Mutating a minibinder against a RuvC-like resolvase

RuvC-like resolvase target: MPLKPVELITEPTYTAMRFDGTVGSATDVAWAVQAGLASRLLVRADIEAFQEGNNAPEWRMTLRRPDDVEVEIYAGYWIVAWSTGLIEGYDDASYRAKFTLPEGEE

Starting binder: MKKREHPYNPSEGGFEKDFEKIVEEVFEEYKKNPMSEEEAKKKLRKKLREFSAENYQPEDEFPLGFLILGYISLLELKIKEANQ

The two are predicted to dock like this:
Amino acid sequence: MPLKPVELITEPTYTAMRFDGTVGSATDVAWAVQAGLASRLLVRADIEAFQEGNNAPEWRMTLRRPDDVEVEIYAGYWIVAWSTGLIEGYDDASYRAKFTLPEGEE
Amino acid sequence: MKKREHPYNPSEGGFEKDFEKIVEEVFEEYKKNPMSEEEAKKKLRKKLREFSAENYQPEDEFPLGFLILGYISLLELKIKEANQ
Repeated sequence: MPLKPVELITEPTYTAMRFDGTVGSATDVAWAVQAGLASRLLVRADIEAFQEGNNAPEWRMTLRRPDDVEVEIYAGYWIVAWSTGLIEGYDDASYRAKFTLPEGEE
Repeated sequence: MKKREHPYNPSEGGFEKDFEKIVEEVFEEYKKNPMSEEEAKKKLRKKLREFSAENYQPEDEFPLGFLILGYISLLELKIKEANQ
């Protein structure tokens, strides 16, 4: 049976949030991570402290998907969730090249 | 509506400072007593969960569990720096 053209019934949509590297931002992200783990869009999530000298600690996250892809989220990165369930991470430049800013962001 | 209406009720105070203080307390105990790194991490987890139970409702616990991993990582970093 040959491949035949088809169209999506519904276009995928996206949601996104920015992680600024602070623990407050990590708290906000934690709710999205909880939802991803509960829905099995993520199989694991880890967070680590990073600190140079006397600077405030910076938080970094690693999210693991069921397909074993690890999504690394650094300060300034965006977490993007597709309506199909895919979770991706983008640095700020890559995000802005591909998506609009959420309402209230600059 | 504030971004952080969970799990530490941000309007009640800065949980970040409280958790950092607890990390420092455990690190000082680690330096002064015969204690393995794994024992220190276990103690930190217990103290953070006990503090949270006294200040927050149990159903807020999953975001807490994720954040505790970050504070355990911070304790690891402090221990590594002290042993260099």

All structures here were predicted, and every reported effect reflects a computed assessment of the interface rather than a measurement.

1. The first design was E16->L + L69->W + S73->N. Binder E16 had rested on target V23, L69 had grazed target A45, D46 and I47, and S73 had met target E48 and hydrogen-bonded to the A49 backbone. Carrying these mutations, the binder was predicted to bind worse than the starting baseline. No reliable pose emerged, and the cause could not be isolated.

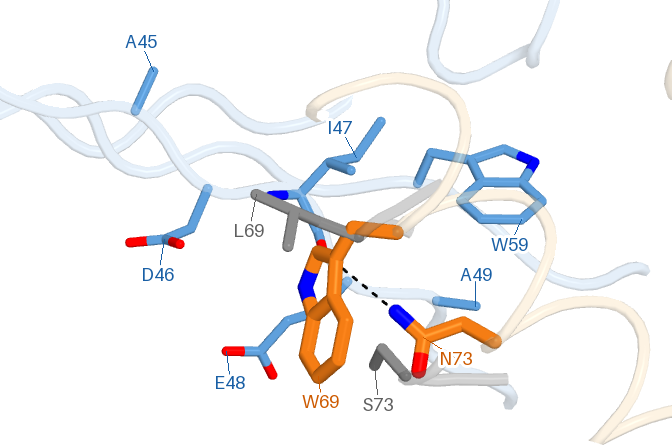
Binder S73->N and L69->W near target A45 through A49, with old side chains gray, new ones orange and target residues blue. Each close-up shows one of several predicted models, with close polar atoms joined by dashes; the description keeps to bonds found in a majority of the models.

2. Next came F62->Y + F66->M + G70->R. F62 had covered target V33, Q34 and L37, F66 had nestled among target A30, A45, D46, I47 and M61, and G70 had skimmed target I47, A49 and W59. With these in place, the binder underperformed the baseline in the prediction. Its placement was uncertain; losing a ring or crowding in an arginine could each have hurt.

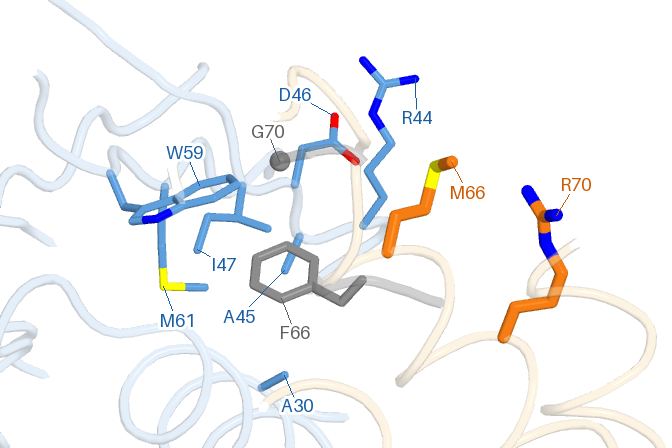
Binder F66->M and G70->R near target A30, I47, W59 and M61.

3. G70->S changed only that glycine. The variant was predicted to associate less readily than the baseline. It had no dependable pose, perhaps because a hydroxyl is costly to bury beside nonpolar target I47 and W59.

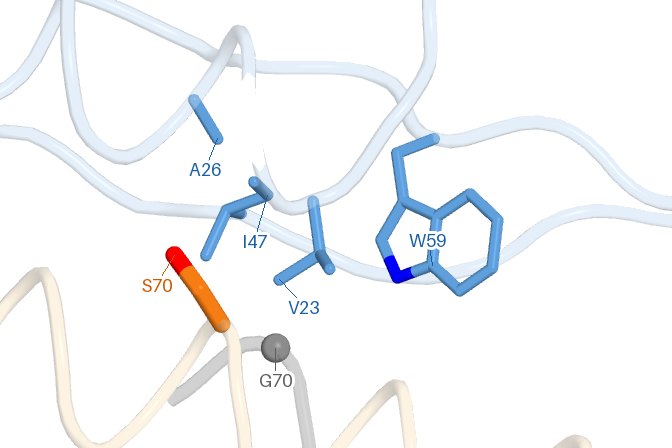
Binder G70->S near target I47 and W59.

4. L67->S replaced a leucine lying against target A26 and T27. Judging by the model, the binder plausibly bound worse. No clear pose remained, suggesting that a small polar side chain could not replace leucine's cover of this target helix.

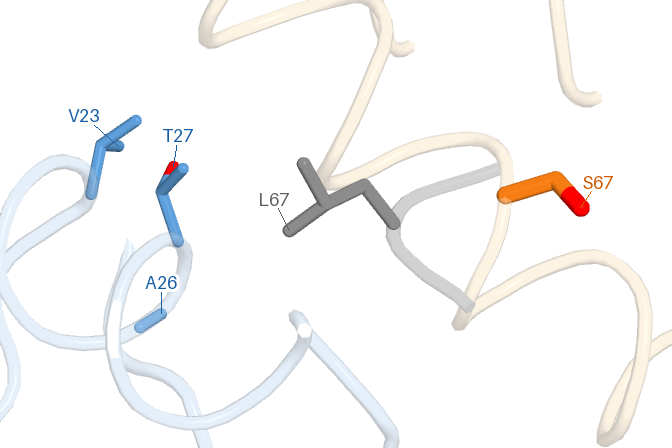
Binder L67->S near target V23, A26 and T27.

5. H6->L + G70->A altered a loop histidine with no lasting target contact and the glycine facing target I47. Carrying both, the binder was expected to bind like the baseline, and neither was kept. L6 stayed unengaged, while A70 packed against target I47 and W59, its backbone hydrogen-bonding to the latter. Binder P63 gained target A30 and Y71 lost target W59, possibly an even trade.

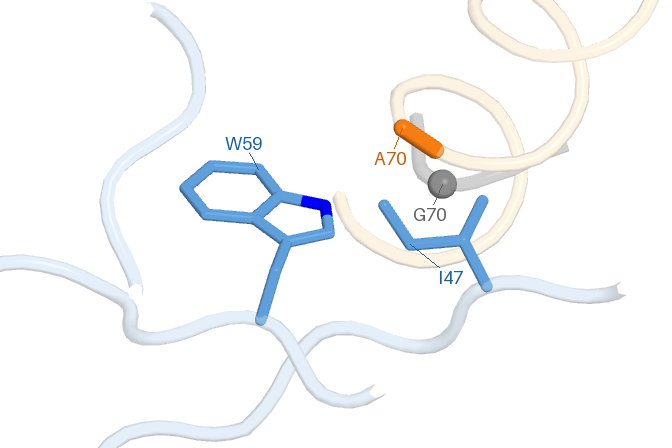
Binder G70->A, from the double mutant, near target I47 and W59.

6. G70->A was then tried alone at the same lightly touching position. With it in place, the binder matched the baseline's predicted binding, so glycine stayed. Alanine again met target I47 and W59, without the hydrogen bond. A methyl group apparently fitted but added little.

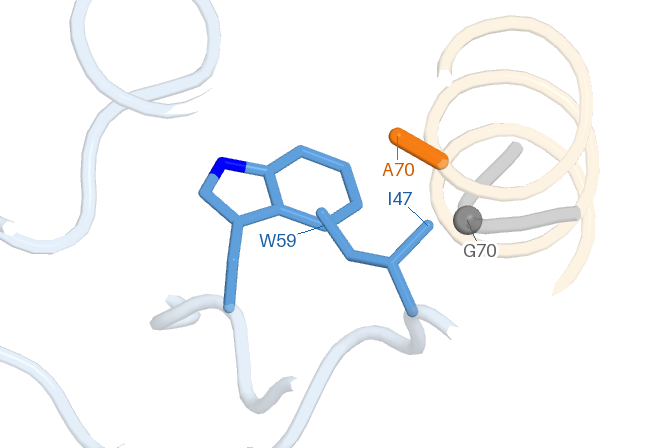
Binder G70->A near target I47 and W59.

7. Y71->R + L77->F replaced a tyrosine resting on target V23 and W59 and a leucine brushing target Q51. This variant was computed to associate less readily than the baseline. Its pose was unresolved. Putting a charge on a nonpolar patch may have hurt, though so might the bulkier F77.

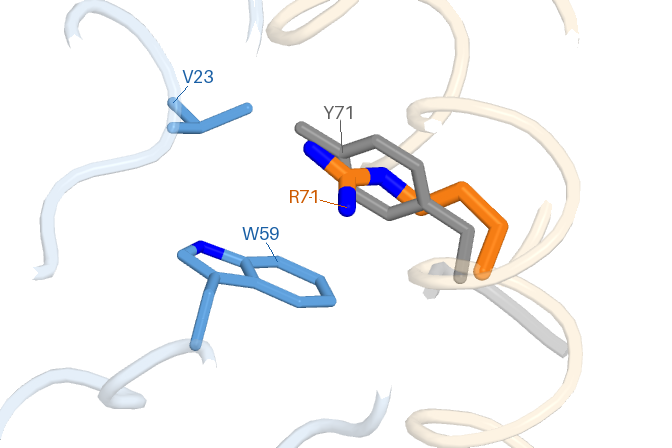
Binder Y71->R near target V23 and W59, with the variant overlaid on the earlier pose.

8. In P7->N + E16->S + F62->Y, the loop proline had lacked a steady partner, E16 had touched target V23, and F62 had covered target V33, Q34 and L37. By prediction, the binder bound far better, and it became the baseline. N7 stayed free, while S16 and Y62 kept the old contacts. New hydrogen bonds joined the binder's P10 backbone to target T27 and binder S11 to target D28, although P63, L67 and Y71 lost target Q34, T27 and V23, respectively. The loop may have settled into a better position, but no single mutation could be credited.

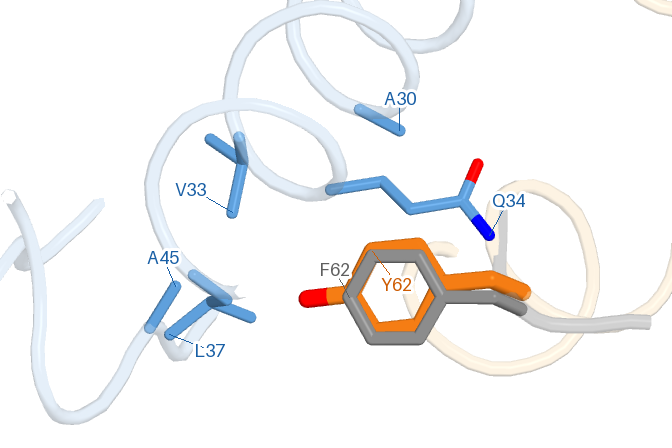
Binder F62->Y near target V33, Q34 and L37.

9. L69->N + Y71->S + L77->K followed. L69 had grazed target A45 through I47, Y71 had leaned on target W59, and L77 now lay against target A49, Q51 and P57. Carrying these mutations, the binder was predicted to bind far worse than the baseline. It could not be placed reliably, probably because too much nonpolar surface left its third helix at once.

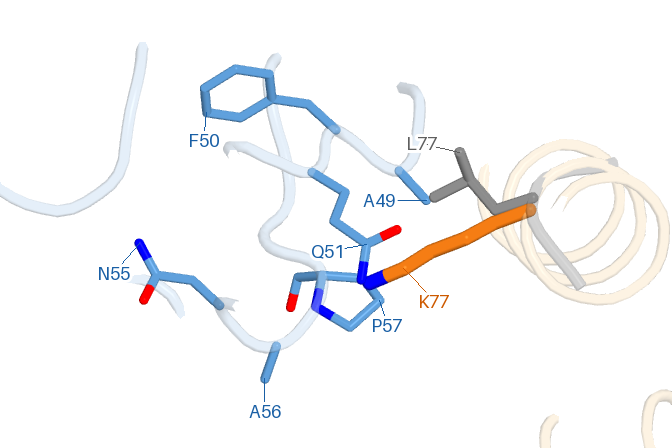
Binder L77->K near target A49, Q51 and P57, with the variant overlaid on the earlier pose.

10. Y62->F removed the hydroxyl from the ring on target V33, Q34 and L37. With it in place, the modelled binder matched the baseline, which kept Y62. F62 held the same partners, and binder L67 regained target T27. The hydroxyl seemed dispensable, pointing to P7->N, E16->S or both for the gain in design 8.

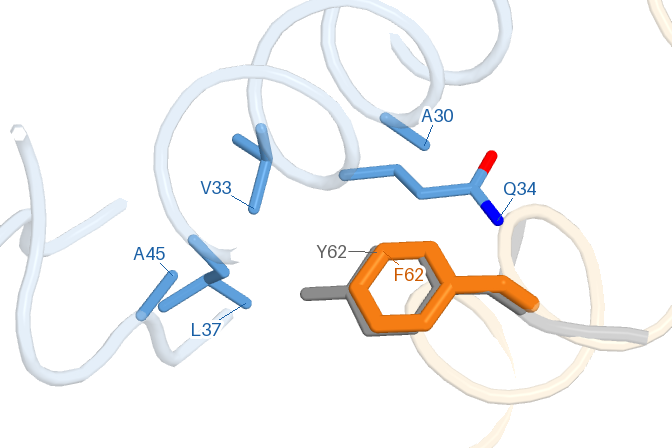
Binder Y62->F near target V33, Q34 and L37.

11. L69->N + S73->Y changed the leucine skimming target A45 through I47 and the serine that touched target E48 and bonded to the A49 backbone. The variant was predicted to associate as readily as the baseline and was not kept. It adopted a different pose, with N69 unengaged and Y73 on target A49 and W59. Aromatic packing may have offset the lost hydrogen bond.

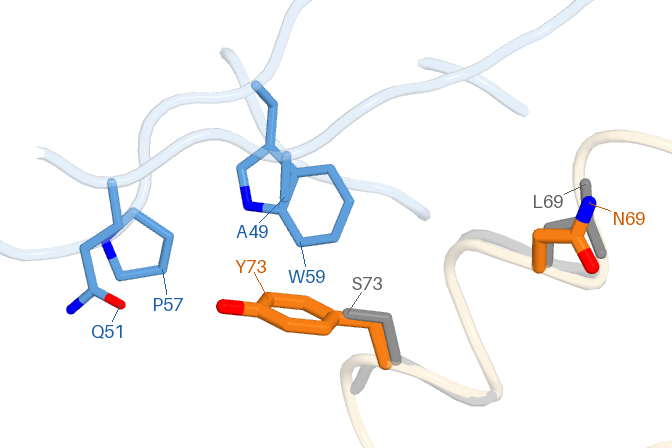
Binder S73->Y and L69->N with target A49, Q51, P57 and W59, the old binder overlaid on the new pose.

12. D60->Y replaced an aspartate that only just reached target W31. On the computed evidence, the binder plausibly bound better, and this became the baseline. Y60 packed against that tryptophan, whose broad indole ring probably suited an aromatic neighbor more than a carboxylate.

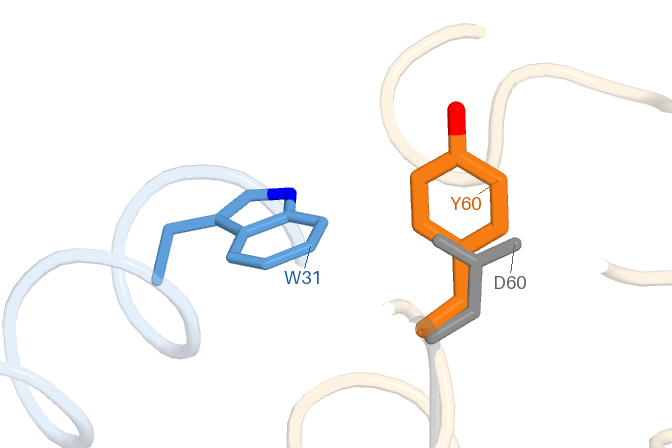
Binder D60->Y near target W31.

13. L67->I + L77->Y exchanged leucines, the first resting on target A26 and the second by now on target A49 and F50. Carrying both, the binder was predicted to bind far worse than the baseline. No trustworthy pose emerged. Isoleucine branches near the helix backbone and tyrosine adds bulk, so either might have spoiled the fit.

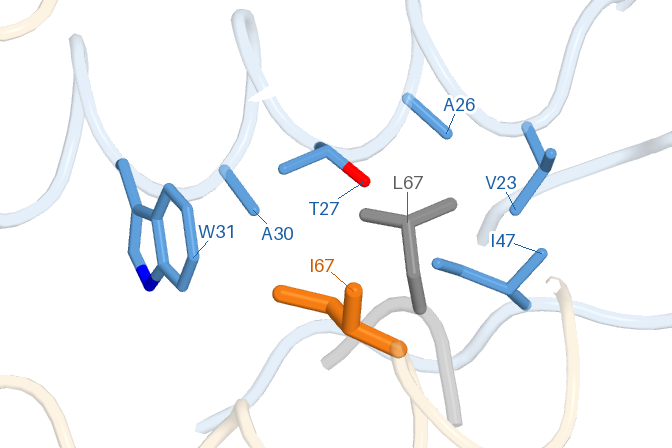
Binder L67->I near target A26, T27 and A30.

14. Y62->F + E81->N changed the ring on target V33, Q34 and L37 and a glutamate grazing target Q51. With both in place, the binder outperformed the baseline in the prediction and replaced it. F62 kept its partners, N81 hydrogen-bonded to target Q51, and binder G70 formed a backbone-to-backbone hydrogen bond with target I47. Binder L77 traded target A49 for Q51 and P57. Since Y62->F had been neutral earlier, E81->N was the likelier contributor, though it was not tested alone.

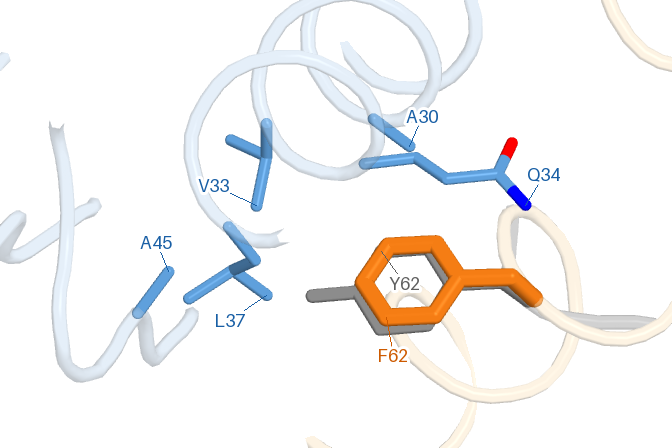
Binder Y62->F near target A30, V33, Q34 and L37.

15. G70->V replaced the glycine now bonded to the target I47 backbone. The variant was expected to associate far less readily than the baseline. The pose shifted, putting V70 on target A26. Binder F66 gained target L63 and L67 gained target T27 and A30, but P10 lost its bond to target T27, and F15 and S16 left target V23. Valine apparently needed more room than this spot offered.

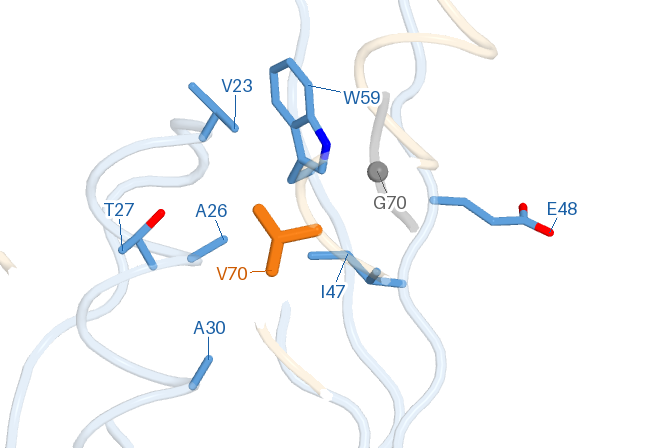
Binder G70->V near target A26, I47 and W59.

16. F62->W enlarged the ring covering target V33, Q34 and L37. According to the prediction, the binder bound far worse. W62 kept target V33 but exchanged Q34 and L37 for A30 and A45. Binder L67 regained target T27, while G70 lost its bond to target I47. The larger ring probably could not sit where phenylalanine and tyrosine had.

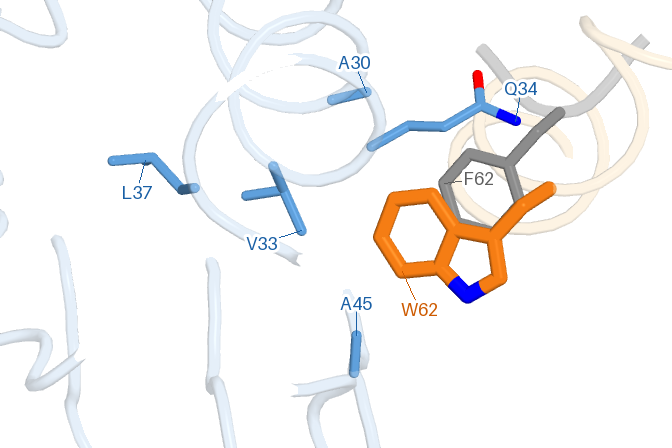
Binder F62->W near target A30, V33, Q34, L37 and A45.

Design 14 was the best overall, with predicted binding far better than the start. It carried P7->N + E16->S + D60->Y + E81->N, with position 62 back at phenylalanine.

Final binder: MKKREHNYNPSEGGFSKDFEKIVEEVFEEYKKNPMSEEEAKKKLRKKLREFSAENYQPEYEFPLGFLILGYISLLELKIKNANQ

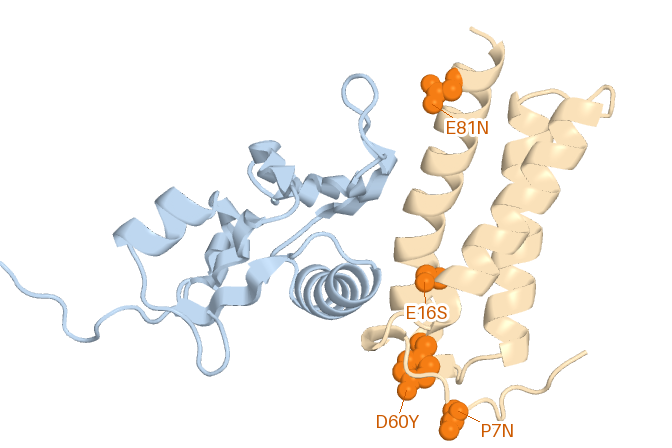
The final complex, with the target pale blue, the binder pale orange and side chains differing from the start as orange spheres.

For this target, the predictions favor a largely nonpolar binder helix: tyrosine at 60 beside P63 against target W31, phenylalanine or tyrosine at 62 against target V33, Q34 and L37, leucine at 67 against target A26, and glycine or alanine at 70 facing target I47. Binder F66, Y71, L74 and L77 complete that face, though none was mutated alone. Around it they favor polar contacts, from the binder's P10 backbone and S11 to target T27 and D28, and from N81 to target Q51. Binder S73 bonds to target A49, but tyrosine there was tolerated alongside N69 in another pose.

They argue against serine or valine at binder position 70, tryptophan at 62 and serine at 67. Designs replacing F66, Y71 or L77 also fared worse, but always with other mutations, so that warning is less certain.